Side-chain replacements in an antibody Fv directed at an Ada metal-binding domain

The target was a bacterial protein containing an Ada DNA repair metal-binding domain, and the sequence used may represent only one domain of it.

Target sequence: MEWQQSDAARWQAIVARDRGADGAFWYGVVTTGIYCRPHCPSRPRRENVRFFATPEAAQAAGMRPCRRCRPEREHDPCLTPA

Starting Fv sequences, VH and VL: VH: EVQLQESGPSLVKPSQTLSLTCSVTGDSITNLSLSWIRKFPGNKLEYMGYISYDGDVKYHPSLKSRISITRDTSKNQYYLQLNSVTTEDTATYYCASGLPFVWGAGTTVTVSS VL: DIVLTQSPATLSVTPGDSVSLSCRASQSVYDNLHWYQQKSHESPRLLIKYASERQSGIPSRFSGSGSGTDFTLSINSVETEDFGMYFCQQGWYYPLTFGGGTKLEIK

Co-folded model of the target and the binder:
């Protein structure tokens, strides 16, 4: 997958809120200390974004899970049918 | 301004449990994630595991059967227990917060009869 | 686990020399790689974060470069206070891992 190949591709997936990237990587925002799924509604600035292969790496770094996309869980609550 | 200080015995006998404390000043540990890291003789570093801001733990797979990381938020302290130690567990043990790490001072533990 | 290989294991130099220390990862860690210095009887000290961002308070003679699998720590005009161990560390994949270290020593 392209997001597994470069940070530029991962950033593009975040900008596009690409649900296909879910589970392929996570991102943290250094100014807030929050980590998210790739398709999270948040709108971080690129220079504040750091990438992680696993939720555990983000949590070891001291990041907290986003309450909207719940990146610490197996399934994205934002995909729950209404 | 977060400061970390390890404490505990400097000598532990084989087969016993190594128990260390990491005391934290400068912030509440409910805001922090804390890792334990050890440095063996010969300068090799090993990541042991972490405890998250809400108390969830994750251990390095090679230590999973022997390690316990806990905390007491009222004392602002973290704890490491390593069971069934051998001489190969002789190391300097660090607690470290965040990533990149902010390191404690380290405490050297020798496992010897 | 992601293996980080540091080379050389020991680097003997005269103060005033410029040096480069290598860290290579067994798979890409992108820019999620950090450099620490450890002197005798001290805890590790962060020098460079995220491959190239110098930590506040670190002298400008230290710089980092690289991404993916190949990373370099450069020290321009080594000073006597710079001798000691240098470690790289990846934060990309759990469990977090460290390089084996490079000892910088006086020739």
């Amino acid at each position: 997958m392209e997001w597994q190949q470069s940070d530029a591709a991962r950033w593009q997936a975040i900008v596009a809120r690409d649900r296909g990237a879910d589970g392929a990587f996570w991102y943290g925002v250094v100014t807030t200390g929050i980590y998210c799924r790739p398709h999270c509604p948040s709108r971080p600035r690129r220079e504040n974004v750091r990438f992680f292969a696993t939720p555990e790496a983000a949590q070891a770094a001291g990041m907290r899970p986003c309450r909207r996309c719940r990146p610490e869980r197996e399934h994205d609550p934002c995909l729950t049918p209404a | 301004e977060v400061q970390l200080q390890e404490s505990g015995p400097s000598l532990v006998k084989p087969s016993q449990t190594l128990s260390l404390t990491c005391s934290v000043t400068g912030d509440s540990i409910t805001n922090l994630s804390l890792s334990w890291i050890r440095k063996f003789p010969g300068n090799k570093l090993e990541y042991m595991g972490y405890i998250s801001y809400d108390g969830d733990v994750k251990y390095h797979p090679s230590l999973k059967s022997r390690i316990s990381i806990t905390r007491d938020t009222s004392k602002n302290q973290y704890y490491l227990q390593l069971n069934s130690v051998t001489t190969e567990d002789t190391a300097t043990y660090y607690c470290a917060s965040g990533l990149p790490f902010v390191w404690g001072a380290g405490t050297t533990v020798t496992v010897s009869s | 686990d992601i293996v980080l290989t540091q080379s050389p294991a020991t680097l003997s130099v005269t103060p005033g020399d410029s040096v480069s220390l290598s860290c290579r990862a067994s798979q890409s860690v992108y820019d999620n790689l950090h450099w620490y210095q450890q002197k005798s009887h001290e805890s590790p000290r962060l020098l460079i974060k995220y491959a190239s961002e110098r930590q506040s308070g670190i002298p400008s003679r230290f710089s980092g470069s690289g991404s993916g699998t190949d990373f370099t720590l450069s020290i321009n005009s080594v000073e006597t206070e710079d001798f000691g161990m240098y470690f790289c560390q990846q934060g990309w994949y759990y469990p977090l891992t460290f390089g084996g270290g490079t000892k910088l020593e006086i020739k």

The site centred on a strand, Arg50 to Phe52, and the helix after it, which presented Glu56 and Gln59 beside the small Ala57, Ala60 and Ala61. Asp7 and Arg10, also helical, and the loop from Gly62 to Pro65 extended this surface. In the starting design, VH mainly met the alanine-rich helix and the following loop, while VL mainly met the strand and the N-terminal region.

Numbering is sequential along each chain. Binder residues carry the prefix VH or VL, and unprefixed residues belong to the target. All structures and effects described here were computed, by predicting each complex and assessing its interface, and none was measured. Each mutant was made from and compared with the best design so far, called the working design.

(1) VH S33A/VL W92Y was predicted to boost binding greatly. VH Ala33 gave up the serine's hydrogen bond to the Gln59 backbone, and VL Tyr93 lost contact with Thr54. VL Tyr92 kept the tryptophan's contacts with Phe51, Phe52 and Ala53, but hydrogen-bonded to Arg10 where the indole had only rested against it. A ring tipped with a hydroxyl may suit this junction of aromatic and charged residues, although neither replacement was tested alone. Both were carried forward.

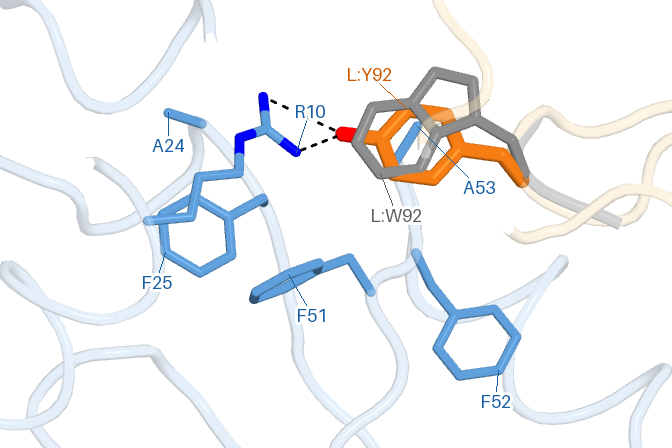
VL W92Y, with the old side chain in gray, the new one in orange and target residues, including Arg10, Phe51, Phe52 and Ala53, in blue. Here and below, any dashes link polar atoms that lie close in one sampled model; the text counts only contacts that most of the models share.

(2) With VL Y93D, predicted affinity increased. The aspartate lay against Ala53 as the tyrosine had, so its own contact did not explain the gain. Small adjustments nearby may have helped: VL Tyr30 reached Phe51 and VL Leu96 reached Ala60, although VL Tyr94 left Ala57. This mutant became the working design.

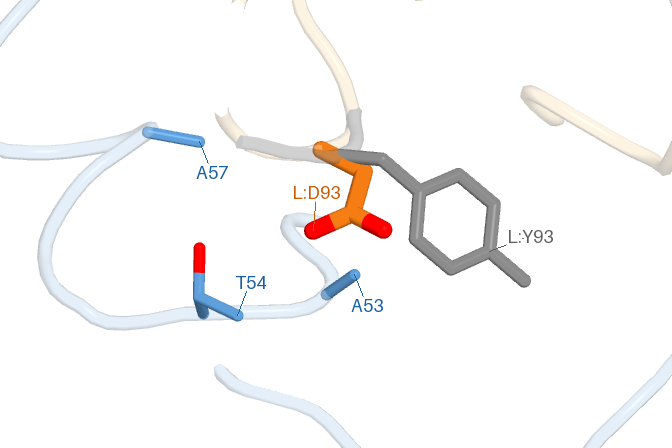
VL Y93D beside target Ala53, Thr54 and Ala57.

(3) VH Y53M/VL D93N left predicted affinity essentially unchanged. The methionine stayed against Arg64 and exchanged Pro65 for Gly62, the asparagine preserved the Ala53 contact, and VL Leu96 lost Ala60. Unless opposing effects cancelled, neither the ring nor the negative charge was essential. The working design was retained.

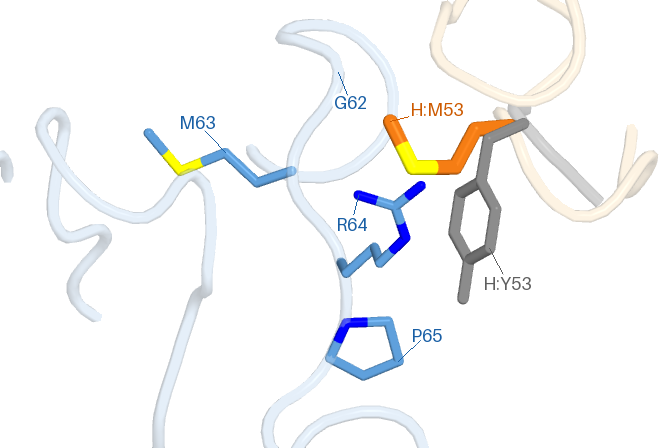
VH Y53M with the target loop from Gly62 to Pro65.

(4) VH Y50E/VL N32Y was predicted to diminish binding sharply and was discarded. VH Tyr50 had covered Glu56, Gln59 and Ala60 and hydrogen-bonded to Gln59, while VL Asn32 had bonded to the Phe51 backbone. The mutant could not be placed reliably on the target, leaving its contacts and the share of each replacement unknown.

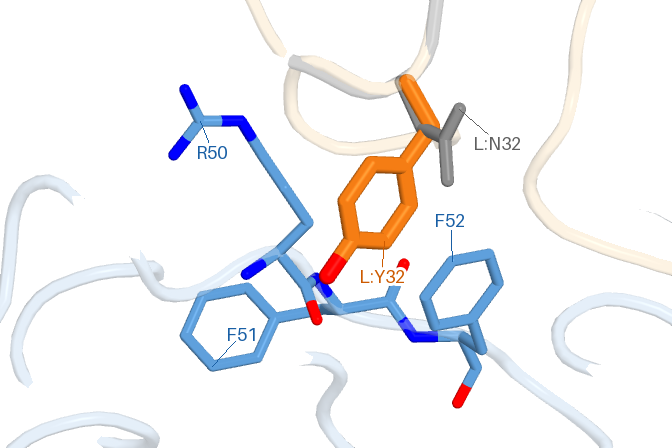
VL N32Y, superimposed on the working design's pose, near target Arg50, Phe51 and Phe52.

(5) VL G91S made no appreciable difference to predicted binding. Like the glycine, the serine only grazed Phe52 and Ala57, suggesting room for a small side chain but little for it to engage. It was not adopted.

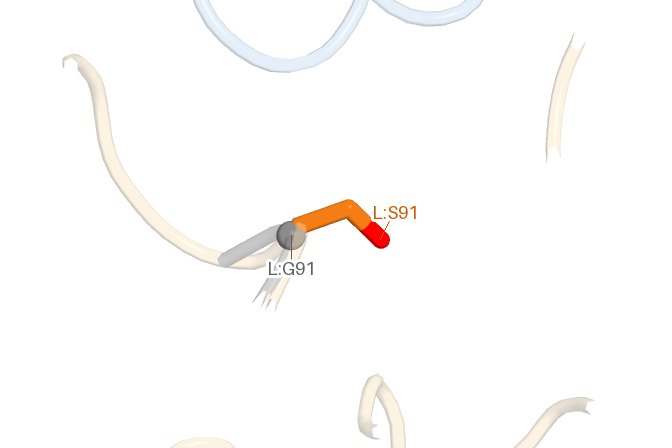
VL G91S, with no target residue near enough to be drawn.

(6) For VH Y53G/VL Y92F, predicted affinity decreased. Glycine removed the ring that had lain against Arg64 and Pro65, leaving only a marginal approach to Arg64. VL Phe92 kept its contacts from Phe51 to Ala53 and touched Arg10 without a hydrogen bond. VL Tyr30 also lost Phe51, and VL Asp31 neared the like-charged Asp7. Either replacement could have been responsible, and neither was kept.

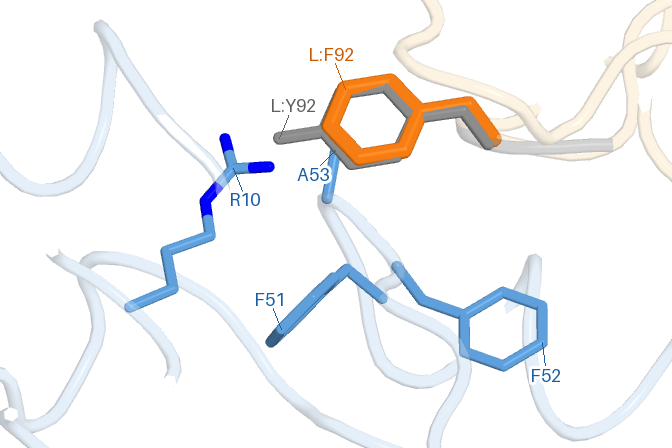
VL Y92F among target Arg10, Phe51, Phe52 and Ala53.

(7) VL Y92I/Y94E greatly decreased predicted affinity and was set aside. VL Ile92 held the backbone hydrogen bond with Ala53 but lost Arg10, Phe51 and Phe52. VL Glu94 touched Glu56 as the tyrosine had, now pairing acidic side chains. Lost aromatic packing and charge repulsion were both plausible causes. Elsewhere, hydrogen bonds formed to Arg64 and Thr54, while that from VH Tyr50 to Gln59 disappeared.

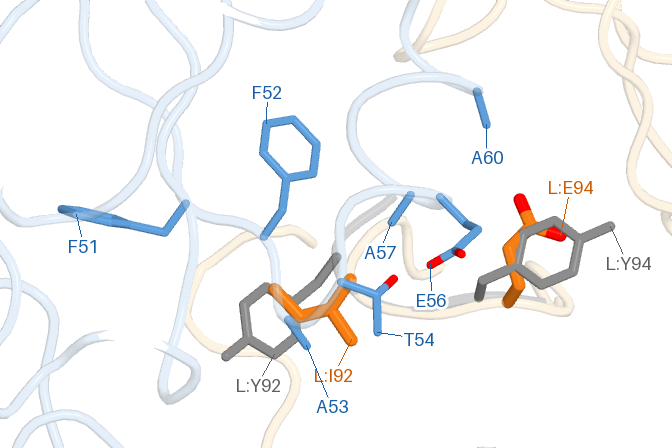
VL Y92I/Y94E with target Phe51 to Thr54, Glu56, Ala57 and Ala60.

(8) VL N32Y/Y94K was predicted to diminish binding severely and was rejected. It replaced the amide bonded to the Phe51 backbone and the ring resting against Glu56. Lysine could in principle pair with that glutamate, but no dependable pose emerged to show it. VL N32Y, shared with mutant 4, came under suspicion.

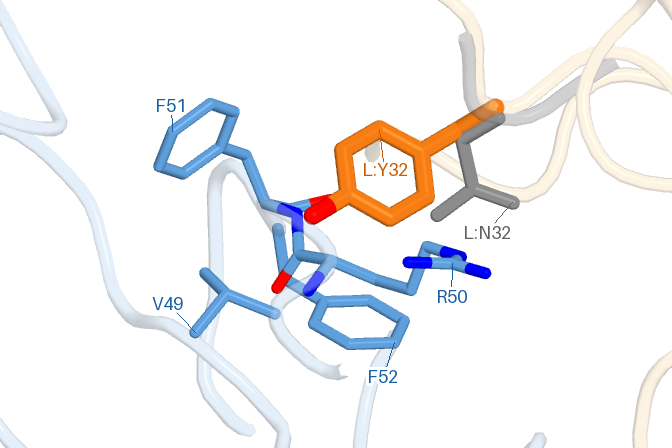
VL N32Y, overlaid on the working design's pose, beside target Val49 to Phe52.

(9) After VL Y30H/Y50D, predicted affinity stayed about level. VL His30 lost the tyrosine's hydrogen bonds to the Gln4 and Gln5 backbone, but kept the bond to Arg10 and added another to Asp7. VL Asp50 traded packing against Val30 and Arg50 for a salt bridge to Arg50, while VL Glu53 lost its own bridge to that arginine. Gains and losses appeared to balance, and the working design stood.

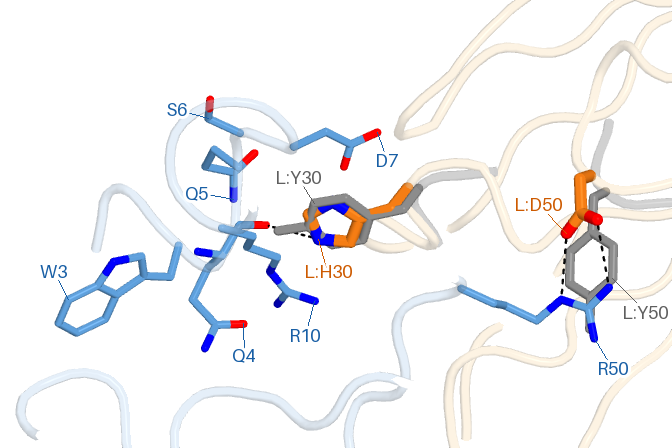
VL Y30H/Y50D with target Trp3 to Asp7, Arg10 and Arg50.

(10) VH A33K/VL Y50F was predicted to diminish binding and was dropped. Where the alanine had hardly reached the target, VH Lys33 met Ala60 and Gly62 and hydrogen-bonded to the Ala60 backbone. VL Phe50 still covered Val30 and Arg50. These contacts did not explain the decline, although partly burying a charged lysine may have cost more than it returned.

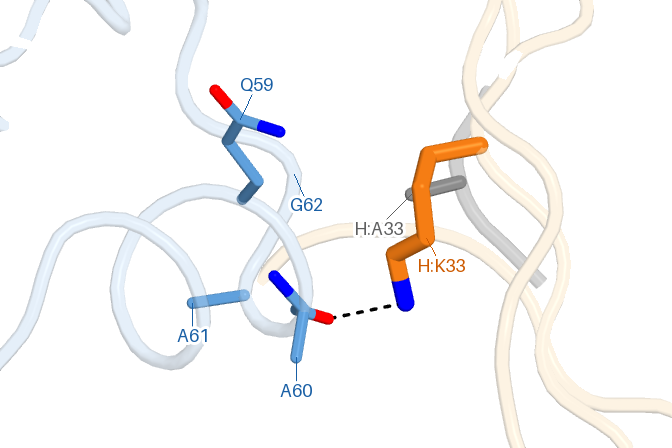
VH A33K beside target Gln59 to Gly62.

(11) With VH Y50D/VL Y30S, predicted affinity decreased steeply. VH Asp50 kept only Ala60, losing Glu56 and Gln59. VL Ser30 replaced the tyrosine's broad contact with the N-terminal region and Phe51 by a hydrogen bond to Asp7. The Fv also shifted on the target, and the loss could not be divided between the replacements. The working design was unchanged.

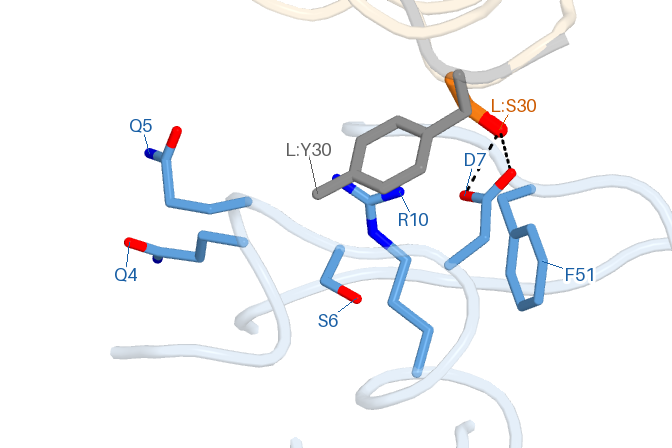
VL Y30S with target Gln4 to Asp7, Arg10 and Phe51.

(12) VH Y50L/L99E decreased predicted affinity and was not kept. VH Leu50 reached Ala60 but neither Glu56 nor Gln59. VH Glu99 preserved the leucine's contact with Ala61, placing a carboxylate beside a methyl group that could not satisfy it. Either change might have been costly, and neighbouring contacts with Pro65 and Ala60 were also lost.

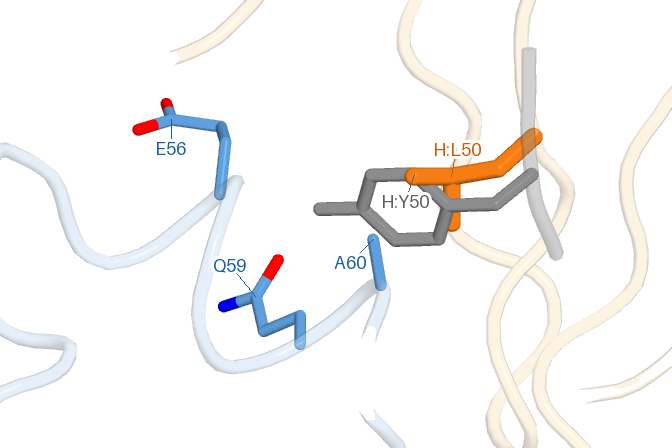
VH Y50L facing target Glu56, Gln59 and Ala60.

(13) VH G98A/VL Y30S was predicted to boost binding. VH Ala98 settled against Ala61, which the glycine had only skimmed, while VH Leu99 moved from Ala61 to Gly62 and VL Leu96 gained Ala57. VL Ser30 again exchanged the tyrosine's contacts for a hydrogen bond to Asp7. A closer fit around the helix was a plausible cause, though neither replacement was isolated. The result also pointed to VH Y50D as the likelier liability in mutant 11. Both replacements entered the working design.

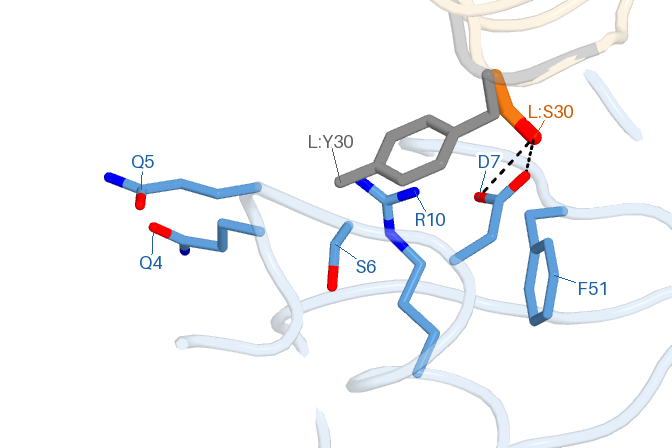
VL Y30S near target Asp7, Arg10 and Phe51, with Gln4 to Ser6 also drawn.

(14) VH L99W/VL Y92F had little effect on predicted affinity. The tryptophan kept the leucine's Gly62 contact and extended to Thr32 and Gly33, while VL Phe92 touched Arg10 without bonding to it. The wider contact brought no net benefit, and the mutant was not taken forward.

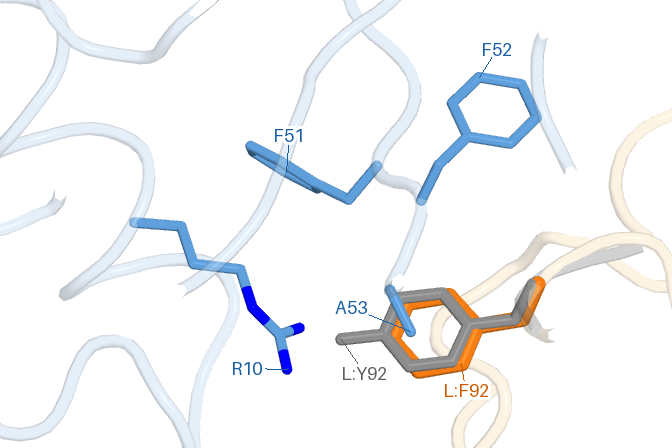
VL Y92F beside target Arg10 and Phe51 to Ala53.

(15) For VH Y53F/VL G91S, predicted binding remained much the same. VH Phe53 stayed against Arg64 and met Gly62 and Met63 in place of Pro65. VL Ser91 remained marginal to Phe52 and Ala57 and now also brushed Ala61. As with methionine earlier, the loop seemed to accept another bulky side chain. Neither replacement was adopted.

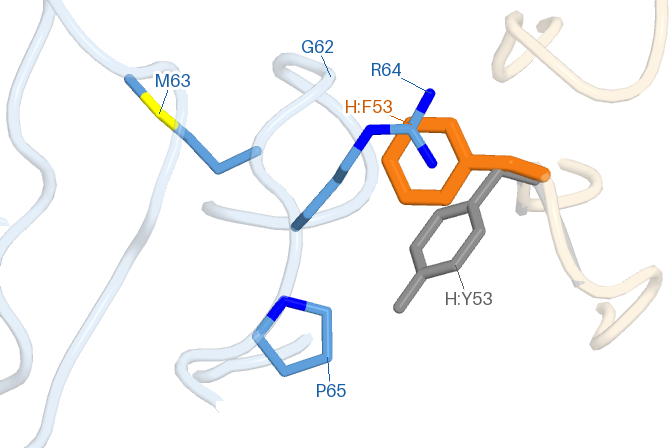
VH Y53F alongside target Gly62, Met63, Arg64 and Pro65.

(16) VH K58N/VL S30D was predicted to diminish binding and was discarded. The shorter VH Asn58 scarcely reached Glu56, against which the oppositely charged lysine had lain. VL Asp30 gained a salt bridge to Arg10 and contact with Phe51, but replaced the hydrogen bond to Asp7 with a close approach of like charges. Poorer charge matching at either acidic target residue may have outweighed the new bridge.

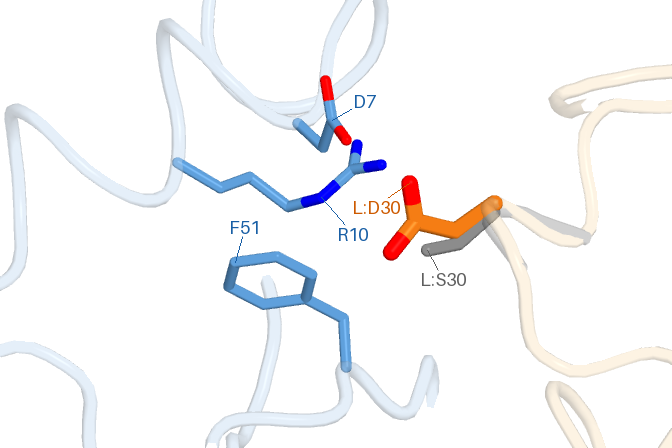
VL S30D with target Asp7, Arg10 and Phe51.

(17) VL Y92F alone left predicted affinity about the same, and the tyrosine was retained. The hydrogen bond to Arg10 became simple packing, while the contacts from Phe51 to Ala53 persisted. The hydroxyl therefore appeared dispensable. Although the background had changed, this weakened the hydrogen-bond explanation for mutant 1 and implicated VH Y53G in mutant 6.

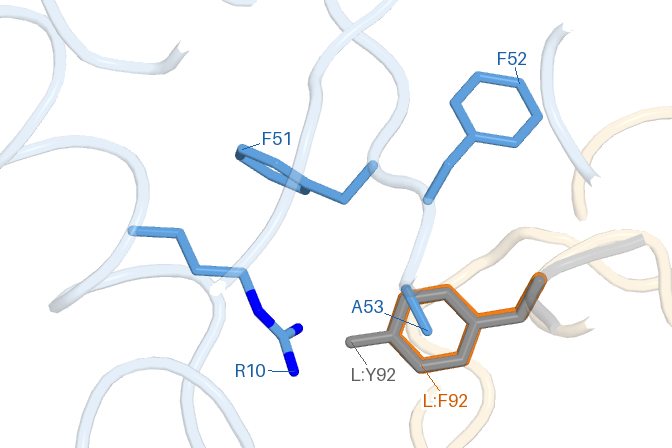
VL Y92F shown with target Arg10, Phe51, Phe52 and Ala53.

(18) With VL N32Y alone, predicted affinity decreased greatly. The tyrosine leaned against Phe52 but forfeited the asparagine's hydrogen bond to the Phe51 backbone. VH Leu99 also lost Gly62 and VL Leu96 lost Ala57, suggesting that the larger ring disturbed the surrounding fit. The replacement was rejected, and it may have accounted for much of the decline in mutants 4 and 8.

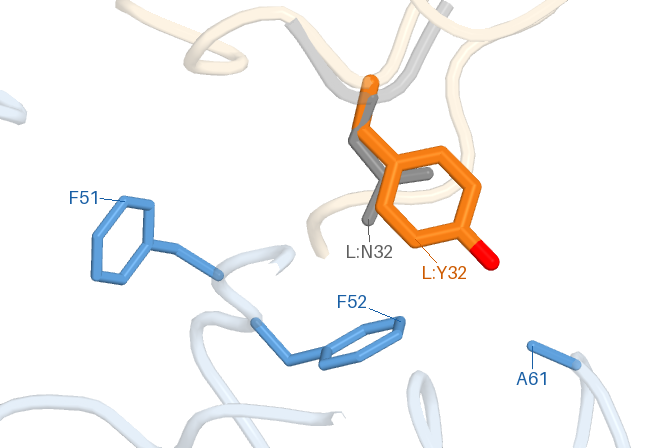
VL N32Y near target Phe51, Phe52 and Ala61.

The best design overall was mutant 13, carrying VH S33A/G98A and VL Y30S/W92Y/Y93D. Its predicted affinity was far above that of the starting design, and its interface was modelled with confidence.

Final Fv sequences: VH: EVQLQESGPSLVKPSQTLSLTCSVTGDSITNLALSWIRKFPGNKLEYMGYISYDGDVKYHPSLKSRISITRDTSKNQYYLQLNSVTTEDTATYYCASALPFVWGAGTTVTVSS VL: DIVLTQSPATLSVTPGDSVSLSCRASQSVSDNLHWYQQKSHESPRLLIKYASERQSGIPSRFSGSGSGTDFTLSINSVETEDFGMYFCQQGYDYPLTFGGGTKLEIK

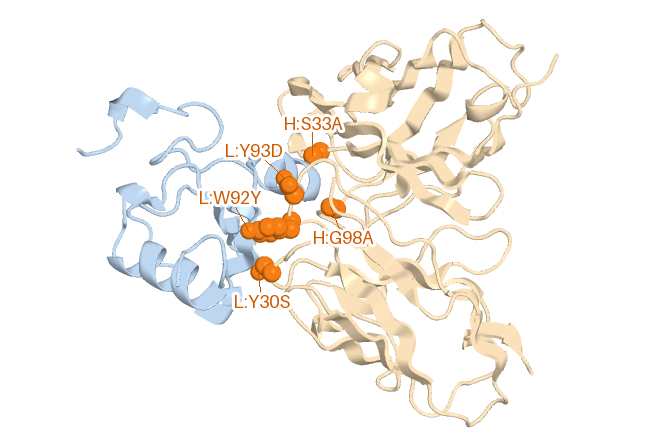
The whole final complex, with the target in pale blue, the binder in pale orange and side chains that differ from the start as orange spheres.

Along the target's strand, the predictions favored a compact asparagine at VL 32, bonded to the Phe51 backbone, and either tyrosine or phenylalanine at VL 92, spanning Arg10 and Phe51 to Ala53. Aspartate was preferred to tyrosine at VL 93, where asparagine also seemed acceptable. Elsewhere the evidence came from paired replacements and was less certain. It favored tyrosine at VH 50 across Glu56, Gln59 and Ala60, alanines at VH 33 and VH 98 facing the end of the helix, and a bulky side chain at VH 53 against Arg64. VL 30 accepted tyrosine, histidine or serine, each able to hydrogen-bond to the N-terminal region.

The clearest change to avoid was tyrosine at VL 32. The predictions also disfavored mutants that removed the ring at VH 50 or VL 92, shortened VH 53 or VH 58, or introduced charge at VH 33, VH 99, VL 30 or VL 94. Overall, they favored aromatic cover of the strand and helix and small nonpolar groups beside the target's alanines, while added bulk or a new salt bridge did not by itself ensure a gain.